# Nanobody swaps along a helix and strand of a DUF6894 family protein

A lone arginine stands midway along a helix of the target, a DUF6894 family protein from Methylobacterium sp. NEAU 140, possibly represented here by a single domain. The helix runs from a greasy beginning to an acidic end.

Target sequence: MPRYLVTTYDGITVSDPGGIELPDLDALAIVLRQTLSAIMHDEGGRPGRNEFWADAHNECGERVMTARVSLSVAVP

Starting nanobody: QVQLQESGGGLVQAGDSLRLSCAASGRTSSRIIMGWFRQAPGKEREFVAASDGGTDYGDSVKGRFTISRNNAKNTVYLQMNSLKPEDTAVYYCVAFVLTRSSGGGYSSVEHYWGQGTQVTVSS

Predicted structure:
């Protein structure tokens, strides 16, 4: 199975050097969406945290997928 | 370690329904995504369904298959309706475990596959 290296951003950039083996890009999309959802649940309410992303690269270093969310919280 | 136990496969006729179950046990305290993949003879493994906060389906099964989850039992179900011979495959349960880093983000993604359960749909 292809291996993908996942990097996340929630104010800091964290990479998983071991990666994850997944059978196809549909599985990878599920992992990235769920990862980003978990980040939003944990970090989305913090002041100044308004951009979050998760990227996947293949073993050749090529970015094959990205997921991104922006959040705005304003005080009227 | 996570262990996956599939059940519910078998031989049915076209147009019939079948329900698969997959129970996860062991280390289940983190965020865990559960879903189903299948592999037909001579084909690559393909995505069927996932329960990841909503539901998501492969194009070939939309409208016919329904995934549901009992979080208290860490069990996912796949209801398969209007079965066709092309649905014949080994169905694999999958679990993706997301580990929260202490400094933020997620530093590893673990995955586990079940042994598979055979579904055969005769015409």
């Amino acid at each position: 199975m292809p291996r993908y290296l996942v990097t996340t951003y929630d104010g800091i950039t964290v990479s998983d050097p071991g990666g994850i083996e997944l059978p196809d890009l549909d599985a990878l999309a599920i992992v990235l969406r769920q990862t980003l959802s978990a980040i939003m649940h944990d970090e989305g309410g913090r002041p100044g945290r308004n951009e979050f992303w998760a990227d996947a690269h293949n073993e050749c270093g090529e970015r094959v997928m990205t997921a991104r969310v922006s959040l705005s919280v304003a005080v009227p | 370690q996570v262990q996956l136990q599939e059940s519910g496969g078998g031989l049915v006729q076209a147009g019939d329904s079948l329900r698969l179950s997959c129970a996860a046990s062991g280390r289940t305290s983190s965020r865990i995504i559960m879903g189903w993949f299948r592999q037909a003879p001579g084909k690559e493994r393909e995505f069927v369904a996932a329960s990841d906060g909503g539901t998501d389906y492969g194009d070939s099964v939309k409208g016919r298959f329904t995934i549901s989850r009992n979080n208290a039992k860490n069990t996912v179900y796949l209801q398969m309706n209007s079965l066709k011979p092309e649905d014949t495959a080994v169905y694999y349960c999958v679990a993706f475990v997301l580990t929260r880093s202490s400094g933020g983000g997620y530093s590893s993604v673990e995955h586990y596959w079940g042994q598979g359960t055979q579904v055969t749909v005769s015409s």

All structures and binding outcomes here were computed, and none was measured. Numbering is sequential along each chain and follows no antibody scheme. Each candidate was made from, and compared with, the parent sequence, the best design up to that point.

## 1. Asp56Glu, Gly105Arg and Glu110Ser

Asp56Glu lay in CDR2, and Gly105Arg and Glu110Ser in CDR3. The old residues had no assignable partners, since the starting nanobody could not be placed reliably. Due to these swaps, the predicted interaction was reinforced, and the candidate became the parent sequence.

Glu56 formed a salt bridge with target Arg33 and a hydrogen bond with Gln34. Arg105 paired with target Asp10, despite nearby Arg46 and Arg49, while Ser110 grazed target Asp16. Better charge matching may have helped, though no swap was isolated.

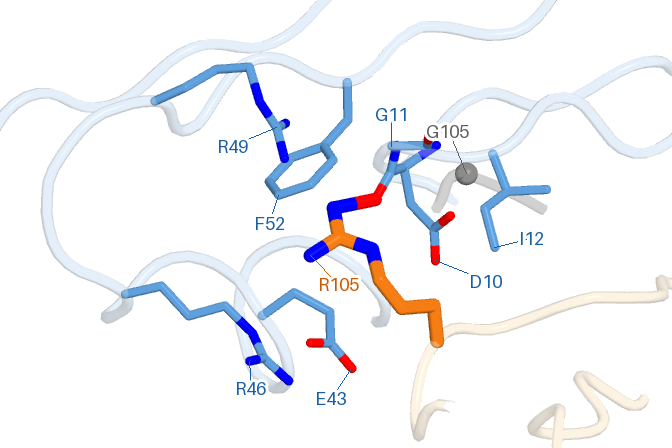
Gly105Arg near target Asp10, Ile12, Arg46 and Arg49, with the old binder laid onto the new pose, the old side chain gray, the new one orange and target residues blue. Only one of the repeated predictions is pictured each time, with dashes for its possible hydrogen bonds; the text goes by what most predictions agree on, which may be fewer bonds.

## 2. Ser107Thr

Ser107 in CDR3 only brushed Val14 on a target strand. On the matter of Ser107Thr, predicted binding was unaffected, and serine stayed. Threonine skimmed target Ile12 and Val14, apparently too lightly for its extra methyl to matter.

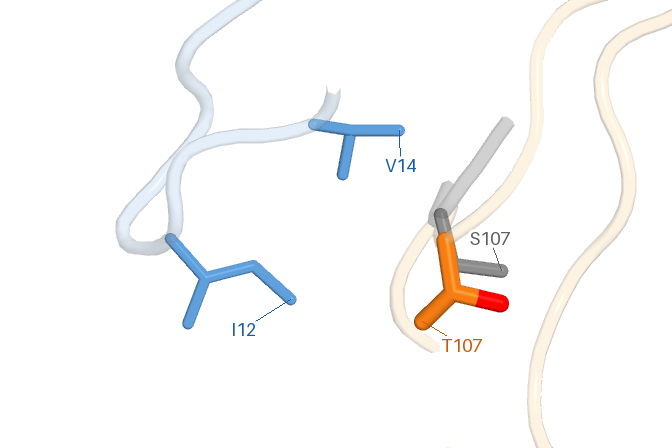
Ser107Thr beside target Ile12 and Val14.

## 3. Tyr106Arg

Tyr106 in CDR3 lay against target Ile39 and Asp42, hydrogen bonding to Asp42 and, through its backbone, to Asp10. In terms of predicted binding, Tyr106Arg was a step backward from the parent sequence and was dropped.

No dependable pose remained. Arginine might seem suited to these acids, but the site probably needed tyrosine's combination of flat ring and hydroxyl.

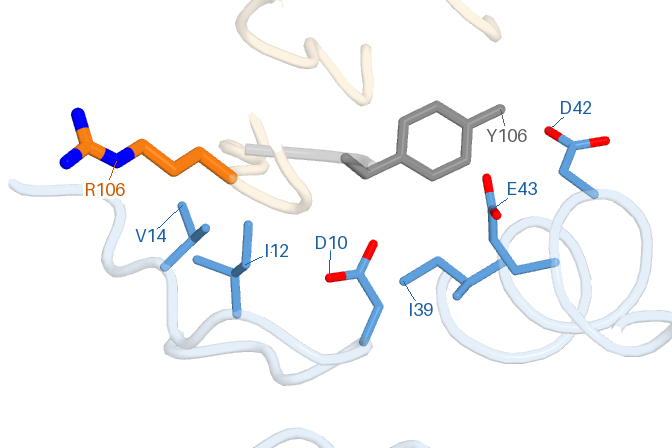
Tyr106Arg laid onto the earlier pose, near target Asp10, Ile39, Asp42 and Glu43.

## 4. Asp52Thr

Asp52 in CDR2 hydrogen bonded to target Gln34 through its backbone. Owing to Asp52Thr, the modelled complex grew neither stronger nor weaker, so aspartate remained. Threonine kept that bond, added another to Gln34 and met target Ala38. Binder Gly54 lost its own bond to Gln34, perhaps cancelling the gain.

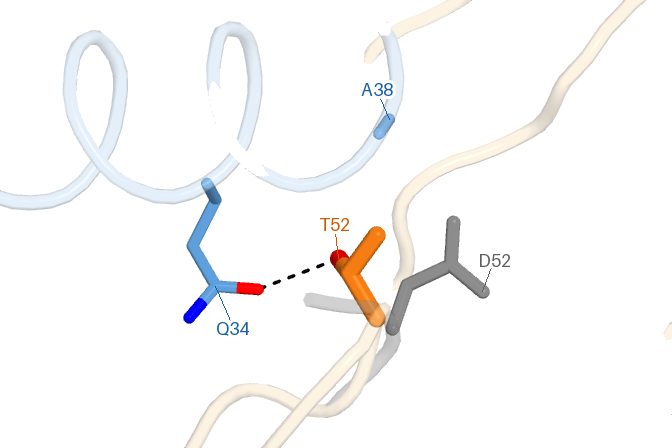
Asp52Thr beside target Gln34 and Ala38.

## 5. Val109Leu

Val109 in CDR3 made glancing contact with target Thr8 and Asp16. Due to Val109Leu, the predicted interaction was reinforced, and leucine was carried forward.

Leucine settled against target Val6 and Asp16. Its longer reach probably buried more nonpolar surface, outweighing losses elsewhere that included the salt bridge from binder Arg100 to target Asp42.

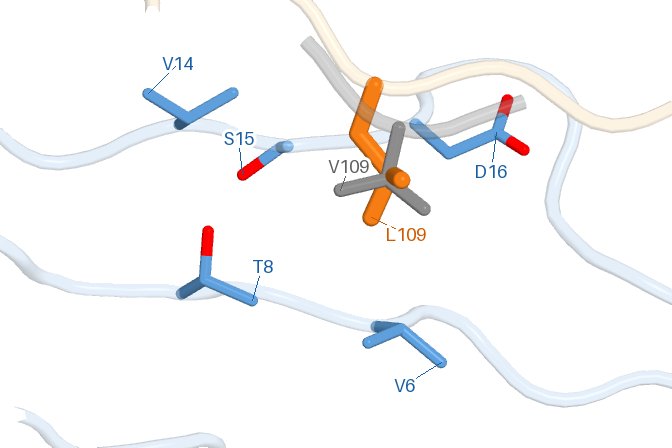
Val109Leu near target Val6, Thr8 and Asp16.

## 6. Phe96Asn, Gly104Lys and Leu109Met

In CDR3, Phe96 rested on target Ile20 and Val31, Gly104 grazed Glu43, and Leu109 met Val6 and Asp16. On the matter of Phe96Asn, Gly104Lys and Leu109Met together, predicted binding suffered severely, and all were discarded.

The candidate could not be placed with confidence. Polar asparagine facing a greasy patch was a plausible cause, but the other swaps may have contributed.

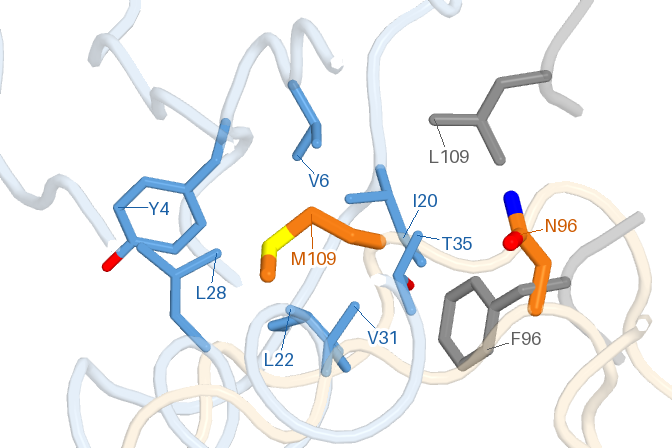
Leu109Met and Phe96Asn laid onto the earlier pose, near target Val6, Ile20, Val31 and Thr35.

## 7. Leu98His

Leu98 in CDR3 leaned on Ile39 of the target helix. In terms of predicted binding, Leu98His was a large step backward, and leucine was retained. No reliable pose survived. Histidine's small, polar ring was probably a poor cover for this nonpolar spot.

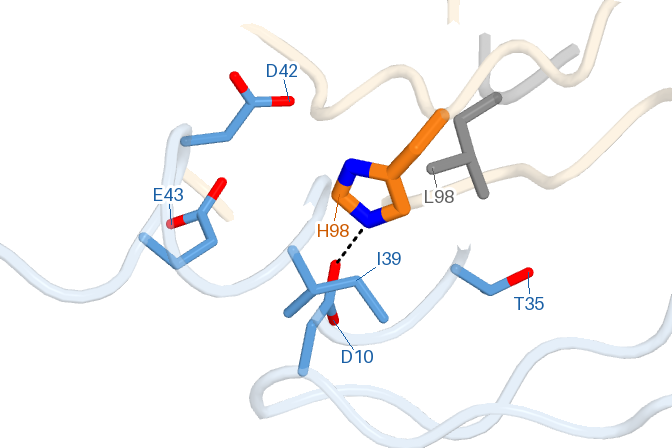
Leu98His near target Thr35, Ile39 and Asp42.

## 8. Arg31Gly, Glu56Ile and Arg100Glu

Each old residue held a salt bridge: Arg31 in CDR1 with target Asp42, Glu56 in CDR2 with target Arg33, and Arg100 in CDR3 with target Glu43. Owing to Arg31Gly, Glu56Ile and Arg100Glu, the modelled complex weakened sharply, and the parent sequence stood.

The pose became uncertain. The swaps removed these charge pairs and put an acid where the target was already acidic, which probably explained the loss, though their shares could not be separated.

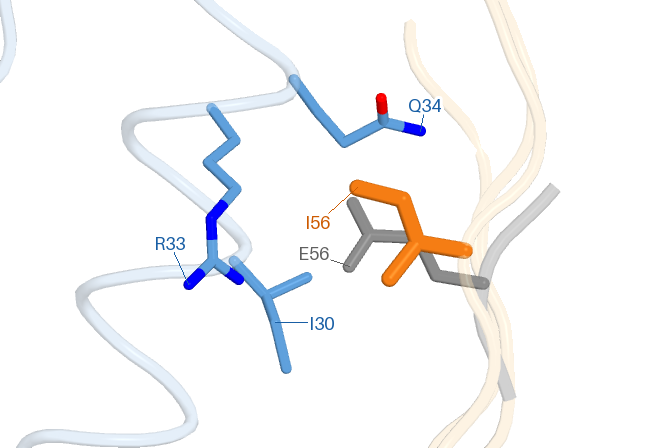
Glu56Ile near target Ile30, Arg33 and Gln34.

## 9. His111Leu

His111 in CDR3 touched target Ile20 and hydrogen bonded to Asp16 and the Gly19 backbone. Due to His111Leu, the predicted interaction was reinforced, giving a new parent sequence.

Leucine gave up those bonds and nestled against target Ile20 and Leu22. Among other shifts, framework Arg45 reached target Pro23. Covering the greasy loop was probably worth more than polar bonds that water could replace.

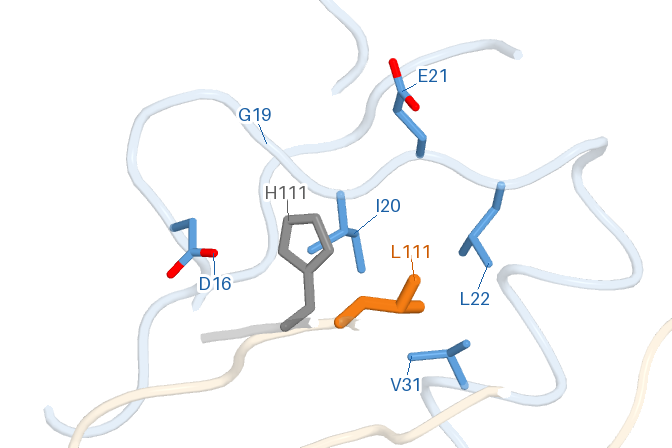
His111Leu near target Asp16, Gly19, Ile20 and Leu22.

## 10. Gly54Ser, Tyr106Arg and Leu111His

The backbone of CDR2 Gly54 bonded to target Gln34, while Tyr106 engaged target Asp42 and Glu43, and Leu111 covered target Ile20 and Leu22. On the matter of Gly54Ser, Tyr106Arg and Leu111His, predicted binding suffered heavily, and none was kept.

Ser54 preserved the backbone bond, Arg106 found no stable partner, and His111 resumed its former contacts. Arginine at 106 and histidine at 111 had each been the poorer choice in single swaps, so both probably contributed.

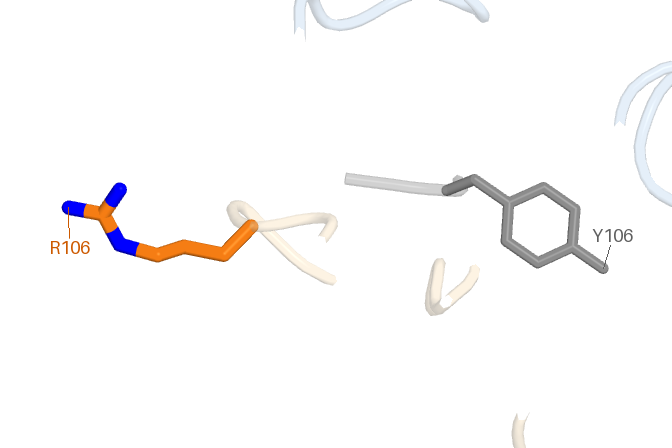
Tyr106Arg with the old binder laid onto the new pose and no target residue near enough to draw.

## 11. Phe96Ile

Phe96 in CDR3 now sat against target Val31 and Gln34. In terms of predicted binding, Phe96Ile was an improvement over the parent sequence and was adopted.

Isoleucine kept only Val31, so its own contacts did not explain the gain. A smaller hydrophobe may have let the binder settle closer, since binder Leu109 reached target Thr35 and binder Arg31 bonded to the backbone of target Ala38.

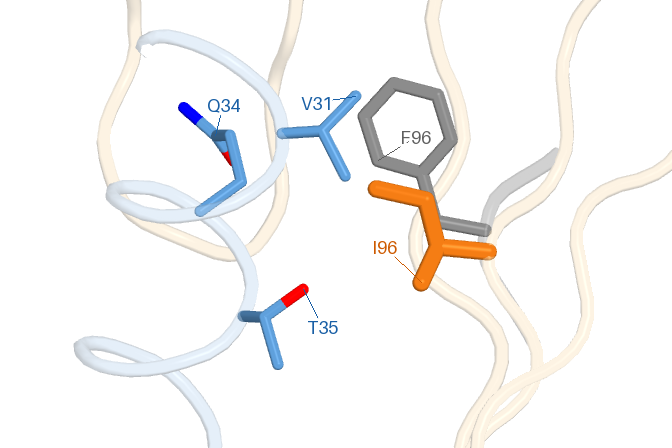
Phe96Ile beside target Val31, Gln34 and Thr35.

## 12. Ser102Pro

Ser102 in CDR3 had no lasting contact with the target. Owing to Ser102Pro, the modelled complex showed no real change, and serine stayed. Proline also found no partner, and the loop apparently tolerated its stiffer backbone.

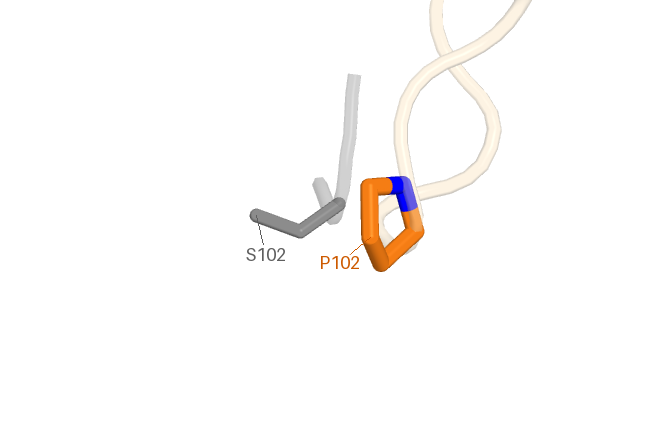
Ser102Pro, with no target residue near enough to draw.

## 13. Ala50Pro, Tyr106Asn and Ser108Leu

Ala50 in CDR2 rested on target Gln34. In CDR3, Tyr106 held target Asp42 and Glu43, and Ser108 skimmed target Ile12, Thr13 and Ser15. Due to Ala50Pro, Tyr106Asn and Ser108Leu, the predicted interaction was undermined, and the candidate was set aside.

Leu108 gained contact with target Val14 and Asp16, but Asn106 only grazed Asp10 and Pro50 scarcely met the helix. Binder Gly53 and Gly54 also lost their backbone bonds to that helix. Either the missing tyrosine or a proline-distorted CDR2 could have been responsible.

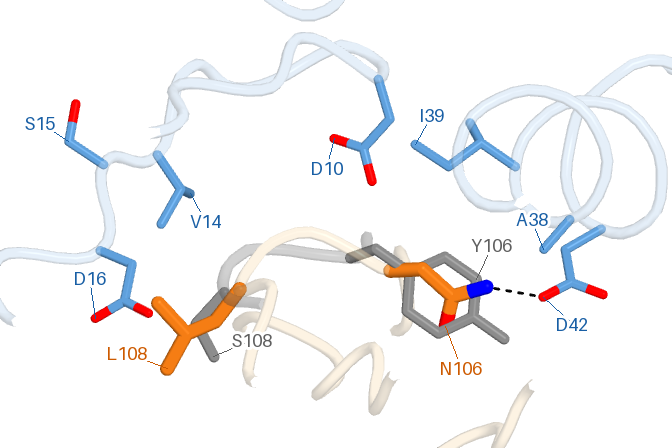
Tyr106Asn and Ser108Leu near target Asp10, Val14, Asp16 and Asp42.

## 14. Gly53Val, Gly54Ile and Ser108Gly

In CDR2, the backbones of Gly53 and Gly54 bonded to target Gln34, and Gly53 also to Ser37. Ser108 still skimmed the target strand. On the matter of Gly53Val, Gly54Ile and Ser108Gly, predicted binding improved, and all passed into the parent sequence.

Val53 lay against target Ser37 and His41. Ile54 covered target Arg33, Gln34 and Ser37 while keeping its backbone bond. Gly108 touched little, but neighboring Leu109 gained a backbone pairing with target Val14. Added helix coverage or a better strand fit could each have helped.

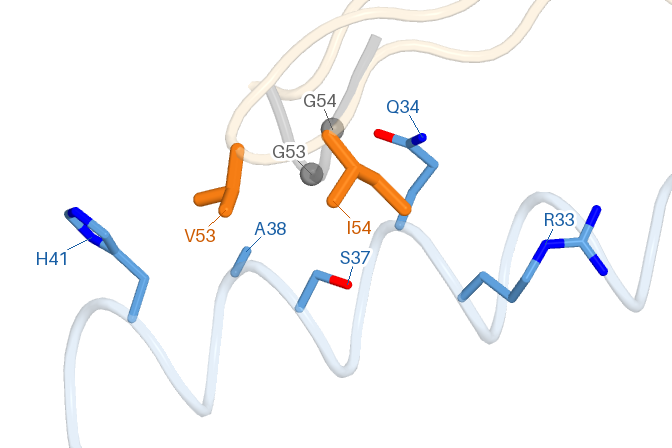
Gly53Val and Gly54Ile along target Arg33, Gln34, Ser37 and His41.

## 15. Ile54Asp, Leu109Ala and Leu111Ile

Ile54 covered the helix around target Gln34. Leu109 paired its backbone with target Val14 and Asp16 and contacted Ser15, Ile20 and Thr35, while Leu111 met target Ile20 and Leu22. In terms of predicted binding, Ile54Asp with Leu109Ala and Leu111Ile was a long step backward and was rejected.

Asp54 kept the backbone bond and added a hydrogen bond to target Ser37. However, Ala109 made only faint contacts, without the backbone pairing, and Ile111 lost target Leu22. Reduced nonpolar burial was a likely cause, though no swap was tested alone.

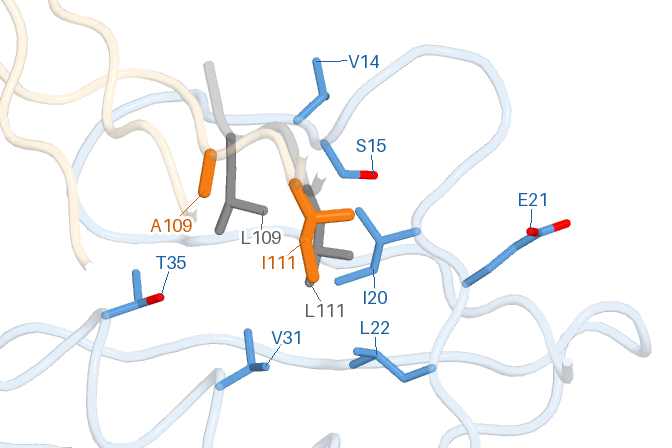
Leu109Ala and Leu111Ile near target Val14, Ile20, Leu22 and Thr35.

## 16. Leu98Tyr

Leu98 now rested on target Thr35. Owing to Leu98Tyr, the modelled complex held about as well as before, and leucine remained.

Tyrosine spread across target Thr8, Asp10, Thr35 and Ile39 and hydrogen bonded to Asp10, while binder Tyr106 lost Ile39, possibly offsetting the gain. Since this larger ring fitted, histidine's earlier problem was more likely polarity than bulk.

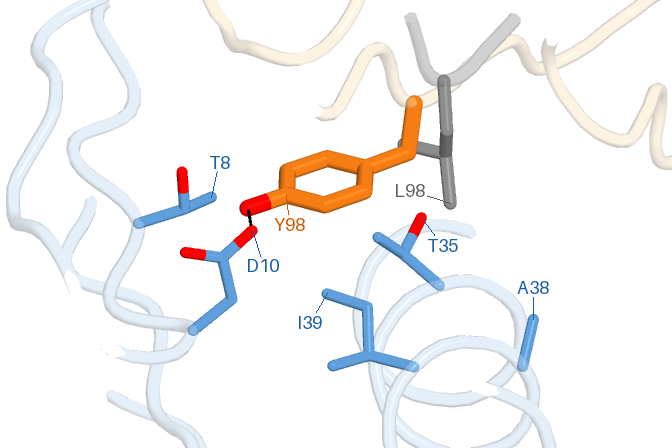
Leu98Tyr among target Thr8, Asp10, Thr35 and Ile39.

## 17. Ile54Ser

Ile54 lay across target Arg33, Gln34 and Ser37, with a backbone bond to Gln34. Due to Ile54Ser, the predicted interaction was essentially undisturbed, and isoleucine stayed.

Serine kept only the backbone bond. The large side chain therefore seemed dispensable, suggesting that the gain in candidate 14 owed more to Val53, Gly108 or both.

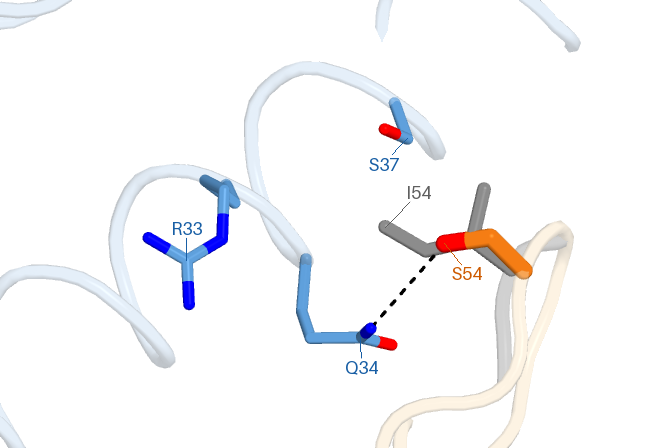
Ile54Ser beside target Arg33, Gln34 and Ser37.

## 18. Gly104Asn

Gly104 in CDR3 brushed target Glu43. On the matter of Gly104Asn, predicted binding was unaffected, and glycine was kept. Asparagine touched target Glu43 and Arg46 only lightly, as might be expected at the rim of an interface.

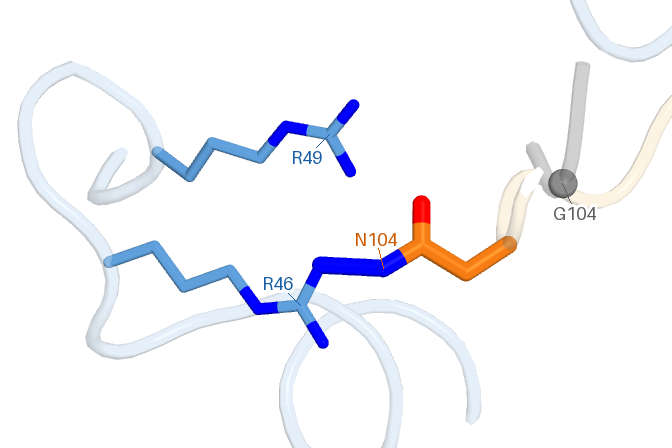
Gly104Asn near target Arg46 and Arg49.

## What the predictions favored

Candidate 14 was the best overall, with a confidently modelled interface and far better predicted binding than the start. It carried Gly53Val, Gly54Ile, Asp56Glu, Phe96Ile, Gly105Arg, Ser108Gly, Val109Leu, Glu110Ser and His111Leu.

Final sequence: QVQLQESGGGLVQAGDSLRLSCAASGRTSSRIIMGWFRQAPGKEREFVAASDVITEYGDSVKGRFTISRNNAKNTVYLQMNSLKPEDTAVYYCVAIVLTRSSGGRYSGLSLYWGQGTQVTVSS

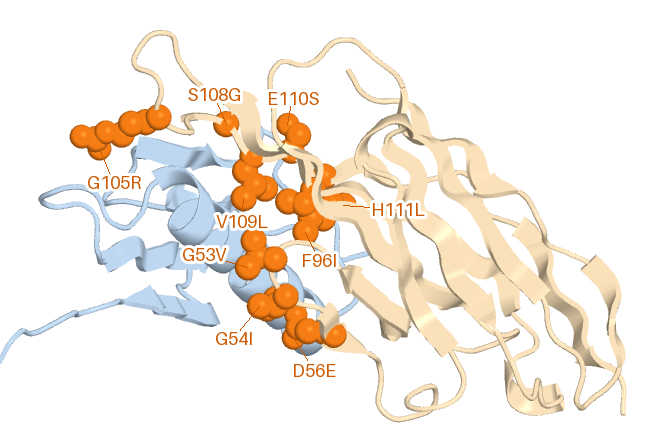
The whole final complex, with the target pale blue, the binder pale orange and side chains that differ from the start as orange spheres.

The predictions favored aliphatic side chains over the target's Ile20, Leu22, Val31 and Thr35. Single swaps supported leucine at binder positions 109 and 111 and isoleucine at 96, while 98 accepted leucine or tyrosine. Beside this core, the backbones of binder residues 107 and 109 paired with the target strand at Val14, and framework Phe37, Arg45 and Trp113 gathered around target Pro23.

Along the helix, the favored design matched charges, with binder Glu56 facing target Arg33, and binder Arg31 and Arg100 facing the acidic end at Asp42 and Glu43. Those binder residues were only ever replaced together. Tyrosine was preferred at binder 106, against target Ile39, Asp42 and Glu43. Binder 54 seemed to need only its backbone bond to target Gln34, and the swaps tried singly at 52, 102, 104 and 107 made little difference.

The predictions argued against histidine at binder 98 or 111 and arginine at 106. With less certainty, because the swaps came in groups, they also argued against stripping the helix's salt bridges, placing a polar residue at 96 or shrinking Leu109.